# Reading a Binder Against a Bacterial Acetyltransferase

The target is an acetyltransferase from bacteria.

Target sequence: MTNFIHPSVNLSMVDVGLGIYIQESVIVQASAKLCNNCSIHIGALVAHESVIGESTFIAHAASISGCCEVGSCCFIGTNSTILPRIKIGNYVTIGAGCVVINDIPDYAVVVGNPGKIIRYNKF

Starting binder sequence: SRLKRKLRKIYRKYARKVKKAKSDKKKLKIAKKALKKAAKLLKKSKDPRAKTVLIHIKMFANNADDPGSKGMEEDVAEYLKSYIDQ

Modelled complex:
Amino acid sequence: MTNFIHPSVNLSMVDVGLGIYIQESVIVQASAKLCNNCSIHIGALVAHESVIGESTFIAHAASISGCCEVGSCCFIGTNSTILPRIKIGNYVTIGAGCVVINDIPDYAVVVGNPGKIIRYNKF
Amino acid sequence: SRLKRKLRKIYRKYARKVKKAKSDKKKLKIAKKALKKAAKLLKKSKDPRAKTVLIHIKMFANNADDPGSKGMEEDVAEYLKSYIDQ
């Protein structure tokens, strides 16, 4: 699996998996980890020491603060904010513009500021 | 690839229709139709990246009628485009 990373993005201090897609103006800070098949879209921020699980999609200008743990197969919506030291489970949906202030269990759908669970994804 | 050519046709038609749409409700309807077609093609692929796109199309489908998910259709469509362009 080949990585497709915009040349403007510096990952020299980042643990990077395979199949990564990263658009321009993304910032990923030191000691972060990007697991396989992550997709990070224009202007998103992954702050220091945060872990992004396999196949997670981070939409435009989403901001993941430091020391977060984001699970697999998540959708992190456009311009959402995840506060520091938040743990997000697997198959979670974060709505656009959401501000996540608490840990989020698997499958949760979270919207608003502050983020509230409104339902759970079903597969 | 043949899969990516078919997906590109779907995406281009989607993009044209969304530009002409006058309301968010119409844009959402157009996106639902396009992403449903794309999902059928992606299901046939063994490519892990295609499977990842399919997962996010399914998550969109679960959330499409929720006001809190406004804009998700555009994000998932751009994710599909990124796959096509790889």

Every structure and every effect on binding described here is computed by a structural model, not measured, so read them as likely but unverified.

## Asp75Tyr and Tyr79Lys

The best design so far is the starting binder. Both residues sit in its helix 4. What's the verdict on Asp75Tyr with Tyr79Lys?

Prediction: unfavourable, with weaker binding. Asp75 packs against the target's Phe57, Ala59 and Phe75 and hydrogen-bonds to its Thr78; Tyr75 keeps only Phe57. Tyr79 rests on the target's Ser39 and Phe57, whereas Lys79 just grazes Gly19 and Asn37. A likely reason is the loss of contact at both positions, though the pair can't say which matters more. Neither mutation is kept.

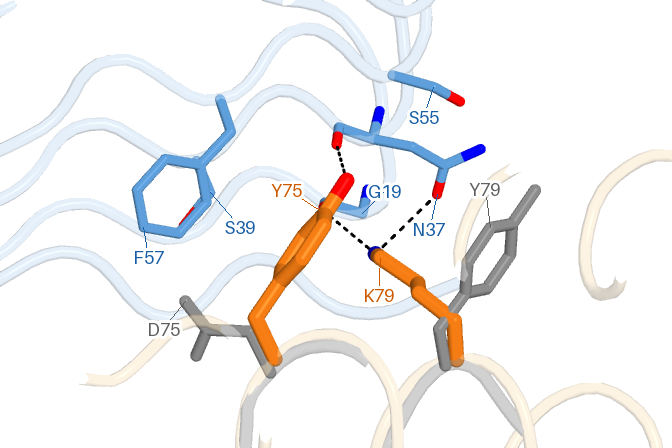
Close-up of Asp75Tyr and Tyr79Lys, with the old side chains in gray, the new ones in orange and target residues Gly19, Asn37, Ser39, Ser55 and Phe57 in blue. Throughout, dashed lines are the polar contacts of just the one model drawn; the text follows the consensus of the predictions, so the two can differ.

## Met59Lys

Rate Met59Lys, in helix 3, as a modification to the binder's binding.

Prediction: harmful, most likely, and by a large margin. Met59 lies against the target's Tyr91, Thr93 and Phe123. With lysine there, the model no longer settles on a placement it trusts, so there are no new contacts to read. Since this is a single mutation, the drop belongs to it. Presumably a positive charge is a poor replacement for a greasy side chain beside two aromatic rings. Met59 stays.

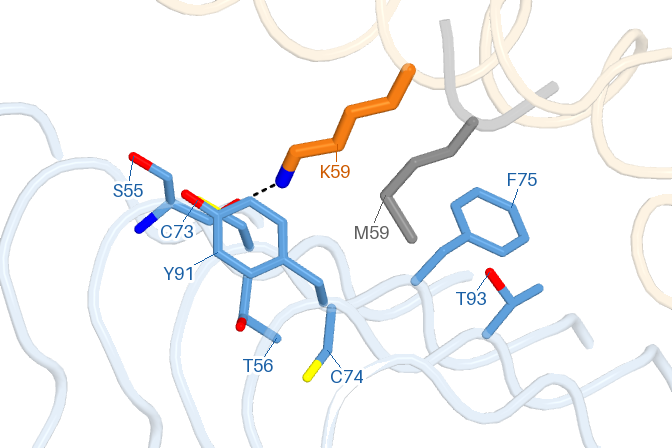
Close-up of Met59Lys with target residues Ser55, Thr56, Cys73, Cys74, Phe75, Tyr91 and Thr93.

## Lys58Leu and Met59Leu

These neighbours are both in helix 3. Lys58Leu with Met59Leu: keep or toss, binding-wise?

Prediction: toss; binding worsens. Leu58 does gain something, packing on the target's Phe123 where Lys58 only brushed it. Leu59 keeps Phe123 and picks up Asn121, but gives up Tyr91 and Thr93. Elsewhere, the binder's Asn63 loses Val109 and its Asp75 loses Ala59. The lost contacts may outweigh the gain, but the two mutations can't be separated. The starting binder remains the best design so far.

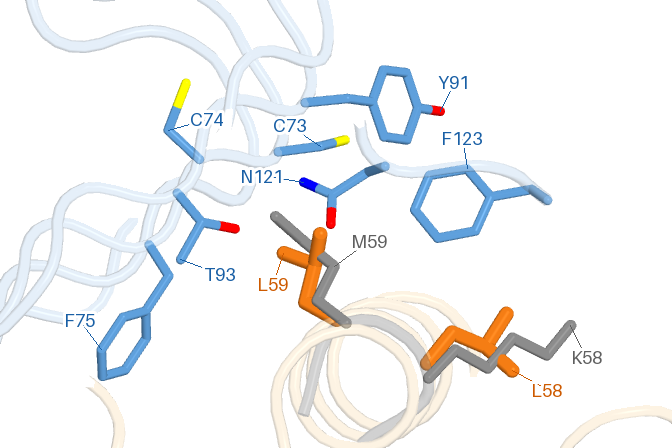
Close-up of Lys58Leu and Met59Leu with target residues Cys73, Cys74, Phe75, Tyr91, Thr93, Asn121 and Phe123.

## Asn62Gln and Tyr79Arg

What's the verdict on Asn62Gln, in helix 3, with Tyr79Arg, in helix 4?

Prediction: favourable; binding improves. Asn62 hydrogen-bonds to the backbone of the target's Lys122. Gln62 keeps that bond and also packs on Asn121 and Lys122, plausibly because its side chain is longer. Arg79 covers the same Ser39 and Phe57 that Tyr79 did. The contacts point towards Gln62, but the variant doesn't isolate it. Both mutations are carried forward.

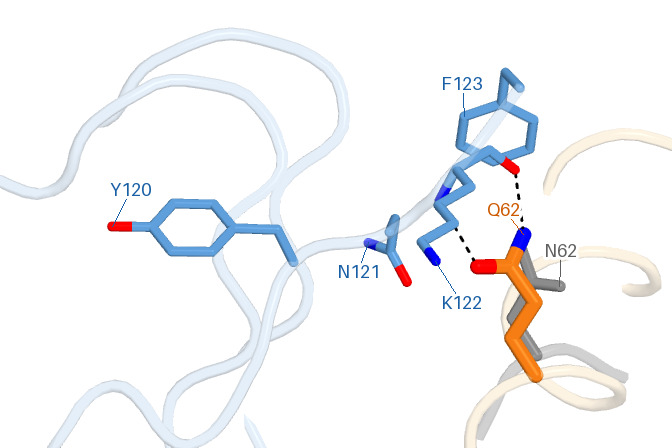
Close-up of Asn62Gln with target residues Tyr120, Asn121, Lys122 and Phe123.

## Gly68Arg and Glu78Ala

Position 68 is in the loop between helices 3 and 4; position 78 is in helix 4. Rate Gly68Arg with Glu78Ala as a modification to the binder's binding.

Prediction: beneficial, most likely. Gly68, with no side chain to offer, hardly meets the target. Arg68 packs on the target's Val111 and Ile118, despite lying near the like-charged Arg119. Position 78 is marginal either way: Glu78 skims His41 and His60, and Ala78 skims His41 alone. The new packing by Arg68 is the likelier source of the gain, though the two arrive together. Both are carried forward.

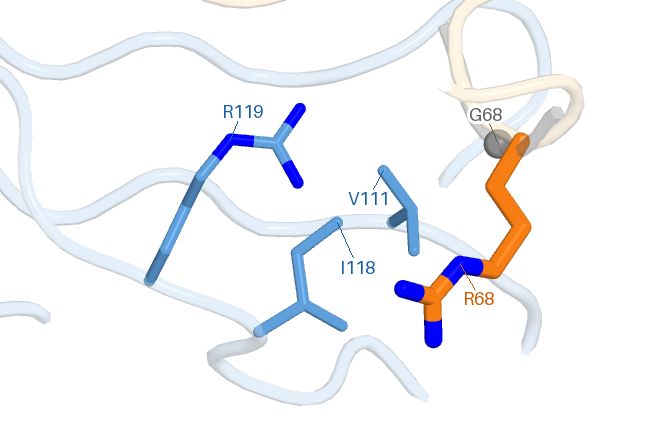
Close-up of Gly68Arg with target residues Val111, Ile118 and Arg119.

## Met72Gln and Arg79Leu

Both positions are in helix 4. Met72Gln with Arg79Leu: keep or toss, binding-wise?

Prediction: either; binding is about the same. Met72 packs on the target's Phe75 and Thr93, and Gln72 holds only Phe75. Arg79 packs on Ser39 and Phe57, and Leu79 holds only Phe57. Small gains and losses elsewhere in the interface may offset one another. An even result for the pair doesn't prove that each mutation is harmless alone. The best design so far keeps Met72 and Arg79.

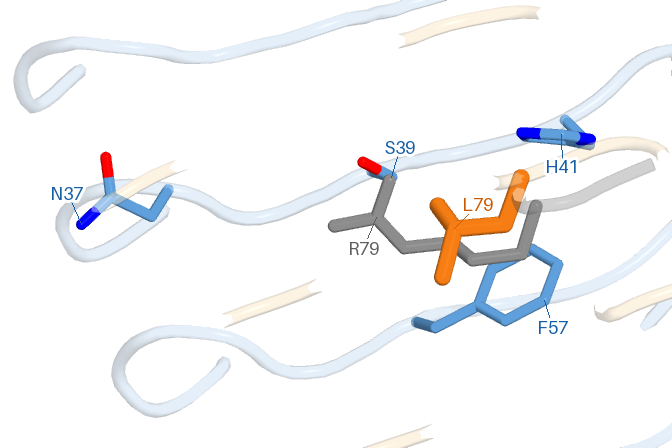
Close-up of Arg79Leu with target residues Asn37, Ser39, His41 and Phe57.

## Arg49Gln

What's the verdict on Arg49Gln, near the start of the binder's contact surface in helix 3?

Prediction: neutral; binding is about unchanged. Arg49 packs on the target's Met1. Gln49 leaves Met1, packs on Asn37 and hydrogen-bonds to both Asn37 and the backbone of Gly19. One modest set of contacts seems to replace another, so more hydrogen bonds don't automatically mean a better binder. Arg49 stays.

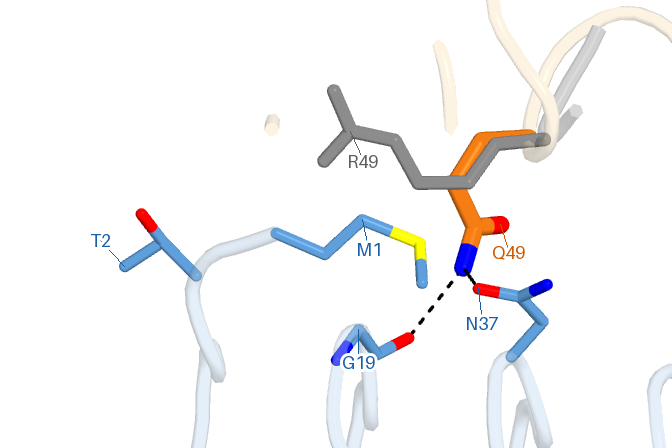
Close-up of Arg49Gln with target residues Met1, Thr2, Gly19 and Asn37.

## Ile55Leu and Asp75Val

Rate Ile55Leu, in helix 3, with Asp75Val, in helix 4, as a modification to the binder's binding.

Prediction: harmful, most likely, and severely so. Leu55 touches the same target residues as Ile55: Cys73, Tyr91 and Phe123. Val75 still packs on Phe57 and Phe75, but it cannot make the hydrogen bonds that Asp75 forms with Thr78 and its backbone. That loss of polar contact is a plausible cause, yet a subtler misfit of Leu55 can't be excluded. Neither mutation is kept.

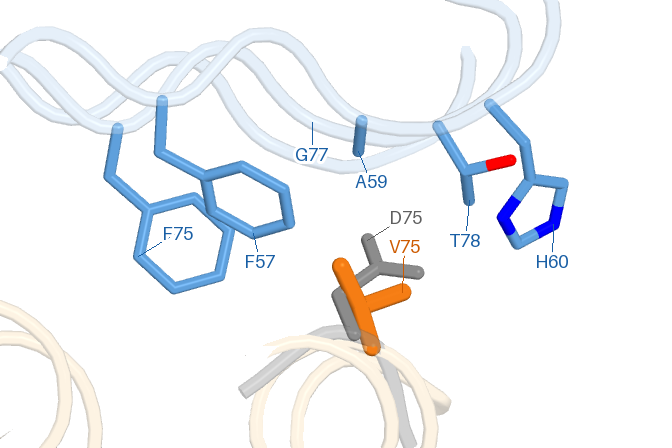
Close-up of Asp75Val with target residues Phe57, Ala59, His60, Phe75, Gly77 and Thr78.

## Gln62Asn and Arg68Glu

Gln62Asn, in helix 3, with Arg68Glu, in the loop: keep or toss, binding-wise?

Prediction: toss; binding worsens. Asn62 hydrogen-bonds to the target's Asn121 but loses the packing and the backbone bond to Lys122 that Gln62 provides. Glu68 keeps Val111 and loses Ile118. Its negative charge might look attractive near the target's Arg119, yet no salt bridge appears. Reduced contact at both sites is a reasonable explanation, with the shares unknown. Gln62 and Arg68 stay.

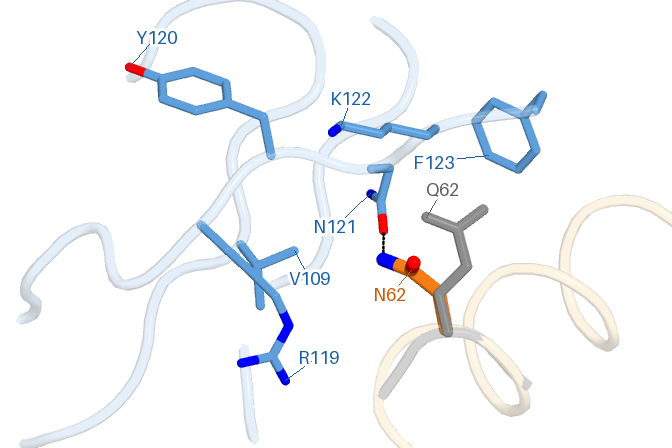
Close-up of Gln62Asn with target residues Val109, Arg119, Tyr120, Asn121, Lys122 and Phe123.

## Ser82Ala

What's the verdict on Ser82Ala, towards the end of helix 4?

Prediction: neutral; binding is about unchanged. Ser82 packs on the target's Tyr21 and hydrogen-bonds to His41. Ala82 keeps the packing but has no side-chain hydroxyl to make the bond. That hydrogen bond therefore appears to add little here. Ser82 stays.

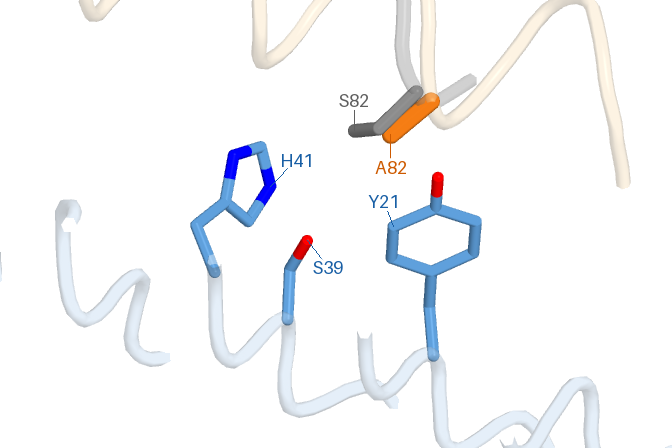
Close-up of Ser82Ala with target residues Tyr21, Ser39 and His41.

## Met59Thr and Arg79Asn

Rate Met59Thr, in helix 3, with Arg79Asn, in helix 4, as a modification to the binder's binding.

Prediction: harmful, most likely. Met59 packs on the target's Tyr91 and Phe123; the smaller Thr59 reaches neither and packs on Thr93 instead. Asn79 still packs on Phe57 and hydrogen-bonds to Ser39. The binder's Ile55 also loses Tyr91, and its Lys58 loses Phe123. Weaker cover over the aromatic residues may explain the result, though both mutations are present. Neither is kept.

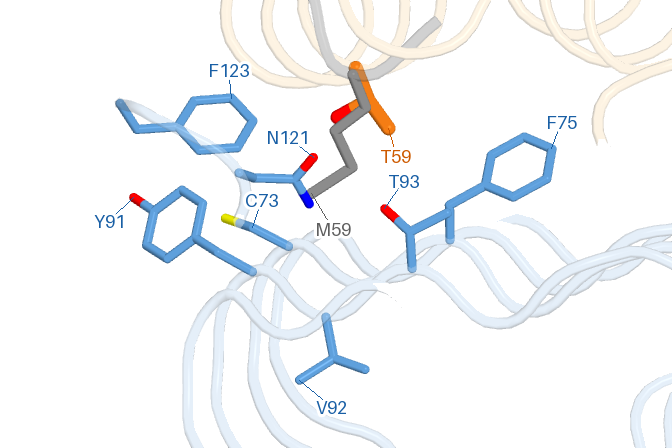
Close-up of Met59Thr with target residues Cys73, Phe75, Tyr91, Val92, Thr93, Asn121 and Phe123.

## Ser69Leu

Ser69Leu, in the loop between helices 3 and 4: keep or toss, binding-wise?

Prediction: keep; binding improves. Ser69 only skims the target's Arg119, while Leu69 packs on Val111. The binder's Asn63 loses its packing on Arg119, but the trade still comes out ahead. Two greasy side chains meeting is a likely reason, and as a single mutation Ser69Leu earns the credit. It is carried forward.

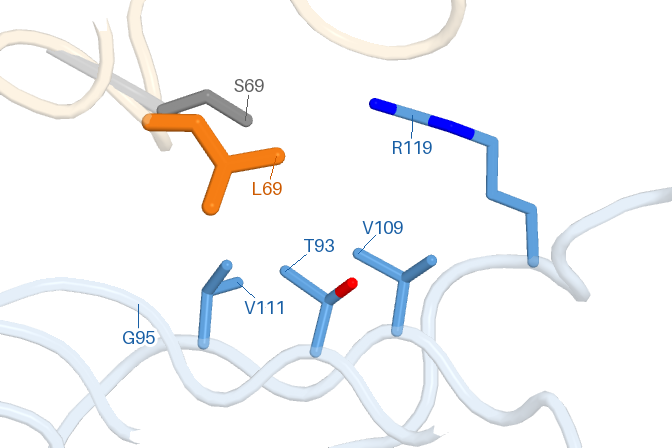
Close-up of Ser69Leu with target residues Thr93, Gly95, Val109, Val111 and Arg119.

## Met59Gln and Gln62Glu

Both positions are in helix 3. What's the verdict on Met59Gln with Gln62Glu?

Prediction: unfavourable, with weaker binding. Gln59 gains hydrogen bonds to the target's Thr93 and to the backbone of Cys73 and Val92, but loses its packing on Tyr91. Glu62 keeps the contacts of Gln62 and adds Phe123. The contact list looks richer overall, so it doesn't explain the drop; swapping a greasy side chain for a polar one is only a possible cause. Met59 and Gln62 stay.

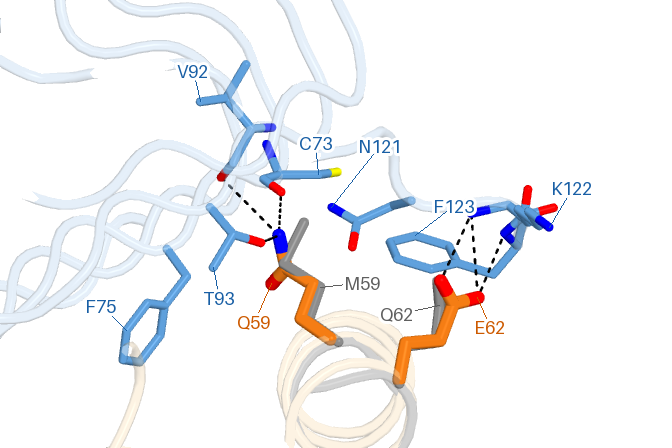
Close-up of Met59Gln and Gln62Glu with target residues Cys73, Phe75, Val92, Thr93, Asn121, Lys122 and Phe123.

## Leu69Val and Asp75Gly

Rate Leu69Val, in the loop, with Asp75Gly, in helix 4, as a modification to the binder's binding.

Prediction: harmful, most likely. The shorter Val69 only grazes the target's Val111 and its surroundings, where Leu69 packs firmly. Gly75 has no side chain, so the hydrogen bonds to Thr78 vanish and Phe57 and Phe75 are scarcely touched. Both losses fit the outcome, and neither can be singled out. Leu69 and Asp75 stay.

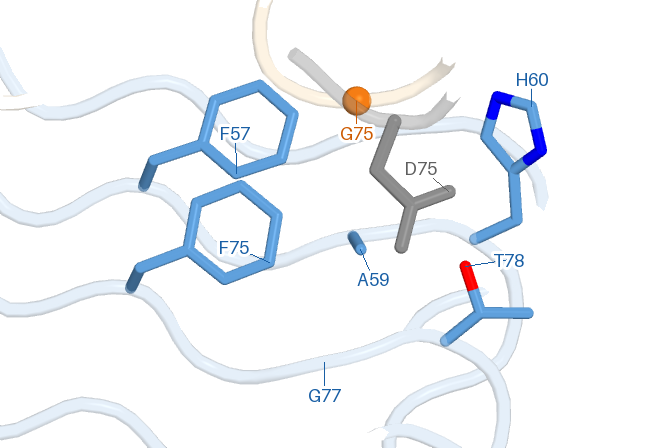
Close-up of Asp75Gly with target residues Phe57, Ala59, His60, Phe75, Gly77 and Thr78.

## Arg49Tyr and Arg79Glu

Arg49Tyr, in helix 3, with Arg79Glu, in helix 4: keep or toss, binding-wise?

Prediction: toss; binding worsens. Tyr49 leaves the target's Met1 to pack on and hydrogen-bond to Ser39. Glu79 holds Phe57 but loses Ser39, and the binder's Asp75 loses its bond to the backbone of Thr78. These mixed changes don't settle which mutation does the harm. Both arginines stay.

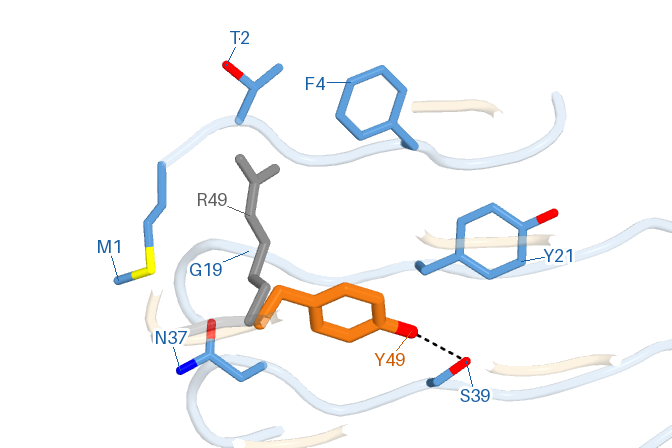
Close-up of Arg49Tyr with target residues Met1, Thr2, Phe4, Gly19, Tyr21, Asn37 and Ser39.

## Ile55Lys and Met59Gln

These positions are one turn apart in helix 3. What's the verdict on Ile55Lys with Met59Gln?

Prediction: unfavourable, with much weaker binding. Lys55 still packs on the target's Cys73 and Tyr91 but loses Phe123. Gln59 again trades Tyr91 for hydrogen bonds to Thr93 and the backbone of Val92. Putting a charge and a polar group into a greasy patch is a likely problem, shared in unknown proportion. Neither mutation is kept.

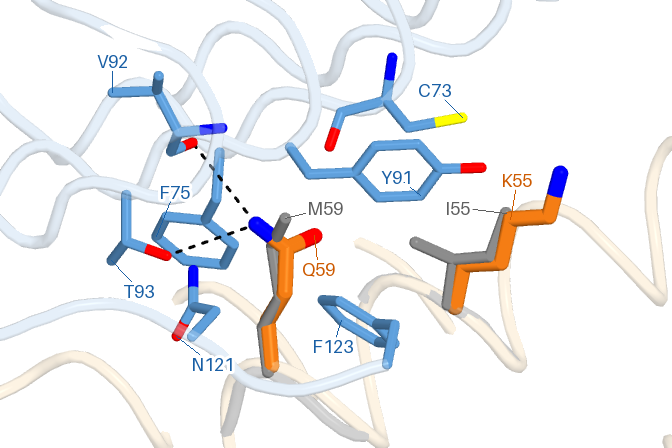
Close-up of Ile55Lys and Met59Gln with target residues Cys73, Phe75, Tyr91, Val92, Thr93, Asn121 and Phe123.

## Ile55Glu and Met72Leu

Rate Ile55Glu, in helix 3, with Met72Leu, in helix 4, as a modification to the binder's binding.

Prediction: harmful, most likely, and by a large margin. Ile55 packs on the target's Cys73, Tyr91 and Phe123; Glu55 merely skims the two aromatics. Leu72 keeps Phe75 but loses Thr93. A negative charge in a greasy setting probably contributes, though Met72Leu can't be cleared. Ile55 and Met72 stay.

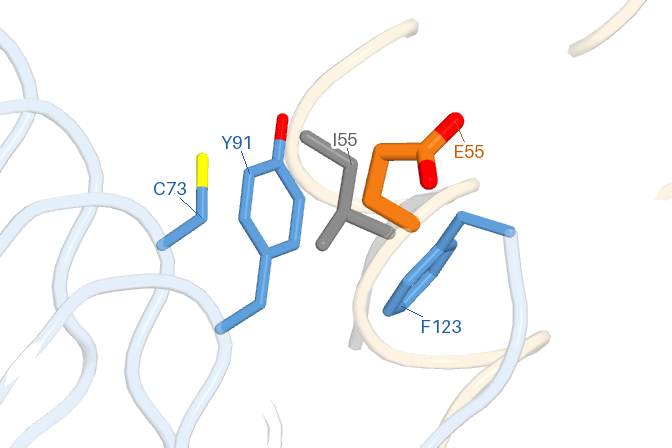
Close-up of Ile55Glu with target residues Cys73, Tyr91 and Phe123.

## Ile55Ala and Asp75Ser

Ile55Ala, in helix 3, with Asp75Ser, in helix 4: keep or toss, binding-wise?

Prediction: toss; binding worsens sharply. The smaller Ala55 keeps the target's Tyr91 and Phe123 but loses Cys73. Ser75 still packs on Phe57 and Phe75, yet loses Ala59 and both hydrogen bonds to Thr78. Lost bulk at one site and lost polar contact at the other both fit, without a way to divide the blame. Neither mutation is kept.

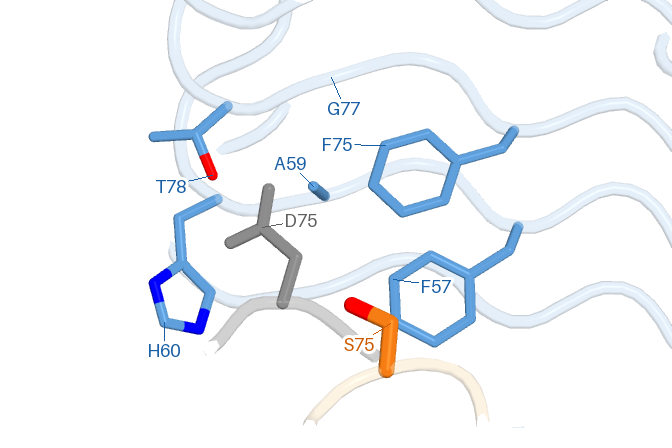
Close-up of Asp75Ser with target residues Phe57, Ala59, His60, Phe75, Gly77 and Thr78.

## The best design overall

The overall best is the starting binder plus Asn62Gln, Gly68Arg, Ser69Leu, Glu78Ala and Tyr79Arg. It is predicted to bind far better than the start.

Final binder sequence: SRLKRKLRKIYRKYARKVKKAKSDKKKLKIAKKALKKAAKLLKKSKDPRAKTVLIHIKMFAQNADDPRLKGMEEDVAARLKSYIDQ

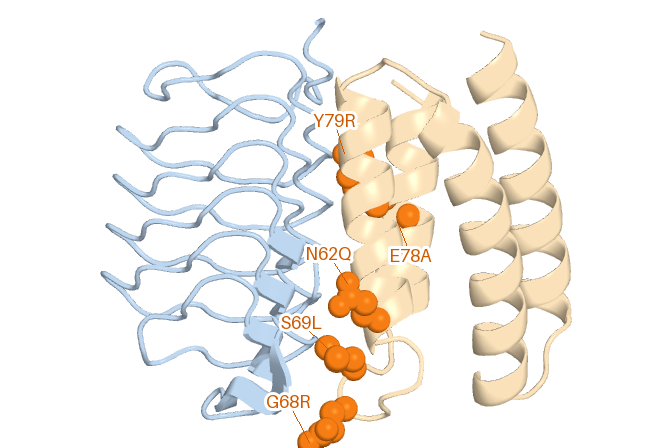
The whole final complex, with the target in pale blue, the binder in pale orange and the side chains that differ from the start as orange spheres.

## What this target wants from a binder

The predictions favor a greasy centre on helix 3. Met59 and Ile55 meet the target's Tyr91 and Phe123, and Ile55 also reaches Cys73. Every replacement tried at either position comes with a loss. Met59Lys shows this alone; the others arrive in pairs, so their individual costs are uncertain. Charge is best avoided here, and added hydrogen bonds don't rescue Met59Gln.

On helix 4, the predictions favor keeping Asp75, which combines packing on Phe57, Ala59 and Phe75 with hydrogen bonds to Thr78. Tyrosine, valine, glycine and serine all appear in weaker variants, though always beside another mutation.

The loop should reach the target's Val111. Leu69 does so with clear support as a single mutation, and Arg68 probably helps by also covering Ile118. At position 62, a long, uncharged glutamine looks suitable for Asn121 and Lys122, again with the doubt that comes from paired mutations.

The edges are more forgiving. Arg49Gln and Ser82Ala change little, and position 79 accepts arginine, perhaps leucine too, while lysine, asparagine and glutamate appear only in weaker pairs. The broad lesson is to protect the greasy centre and Asp75 first, then extend contact through the loop, and not to judge a mutation by its hydrogen bonds alone.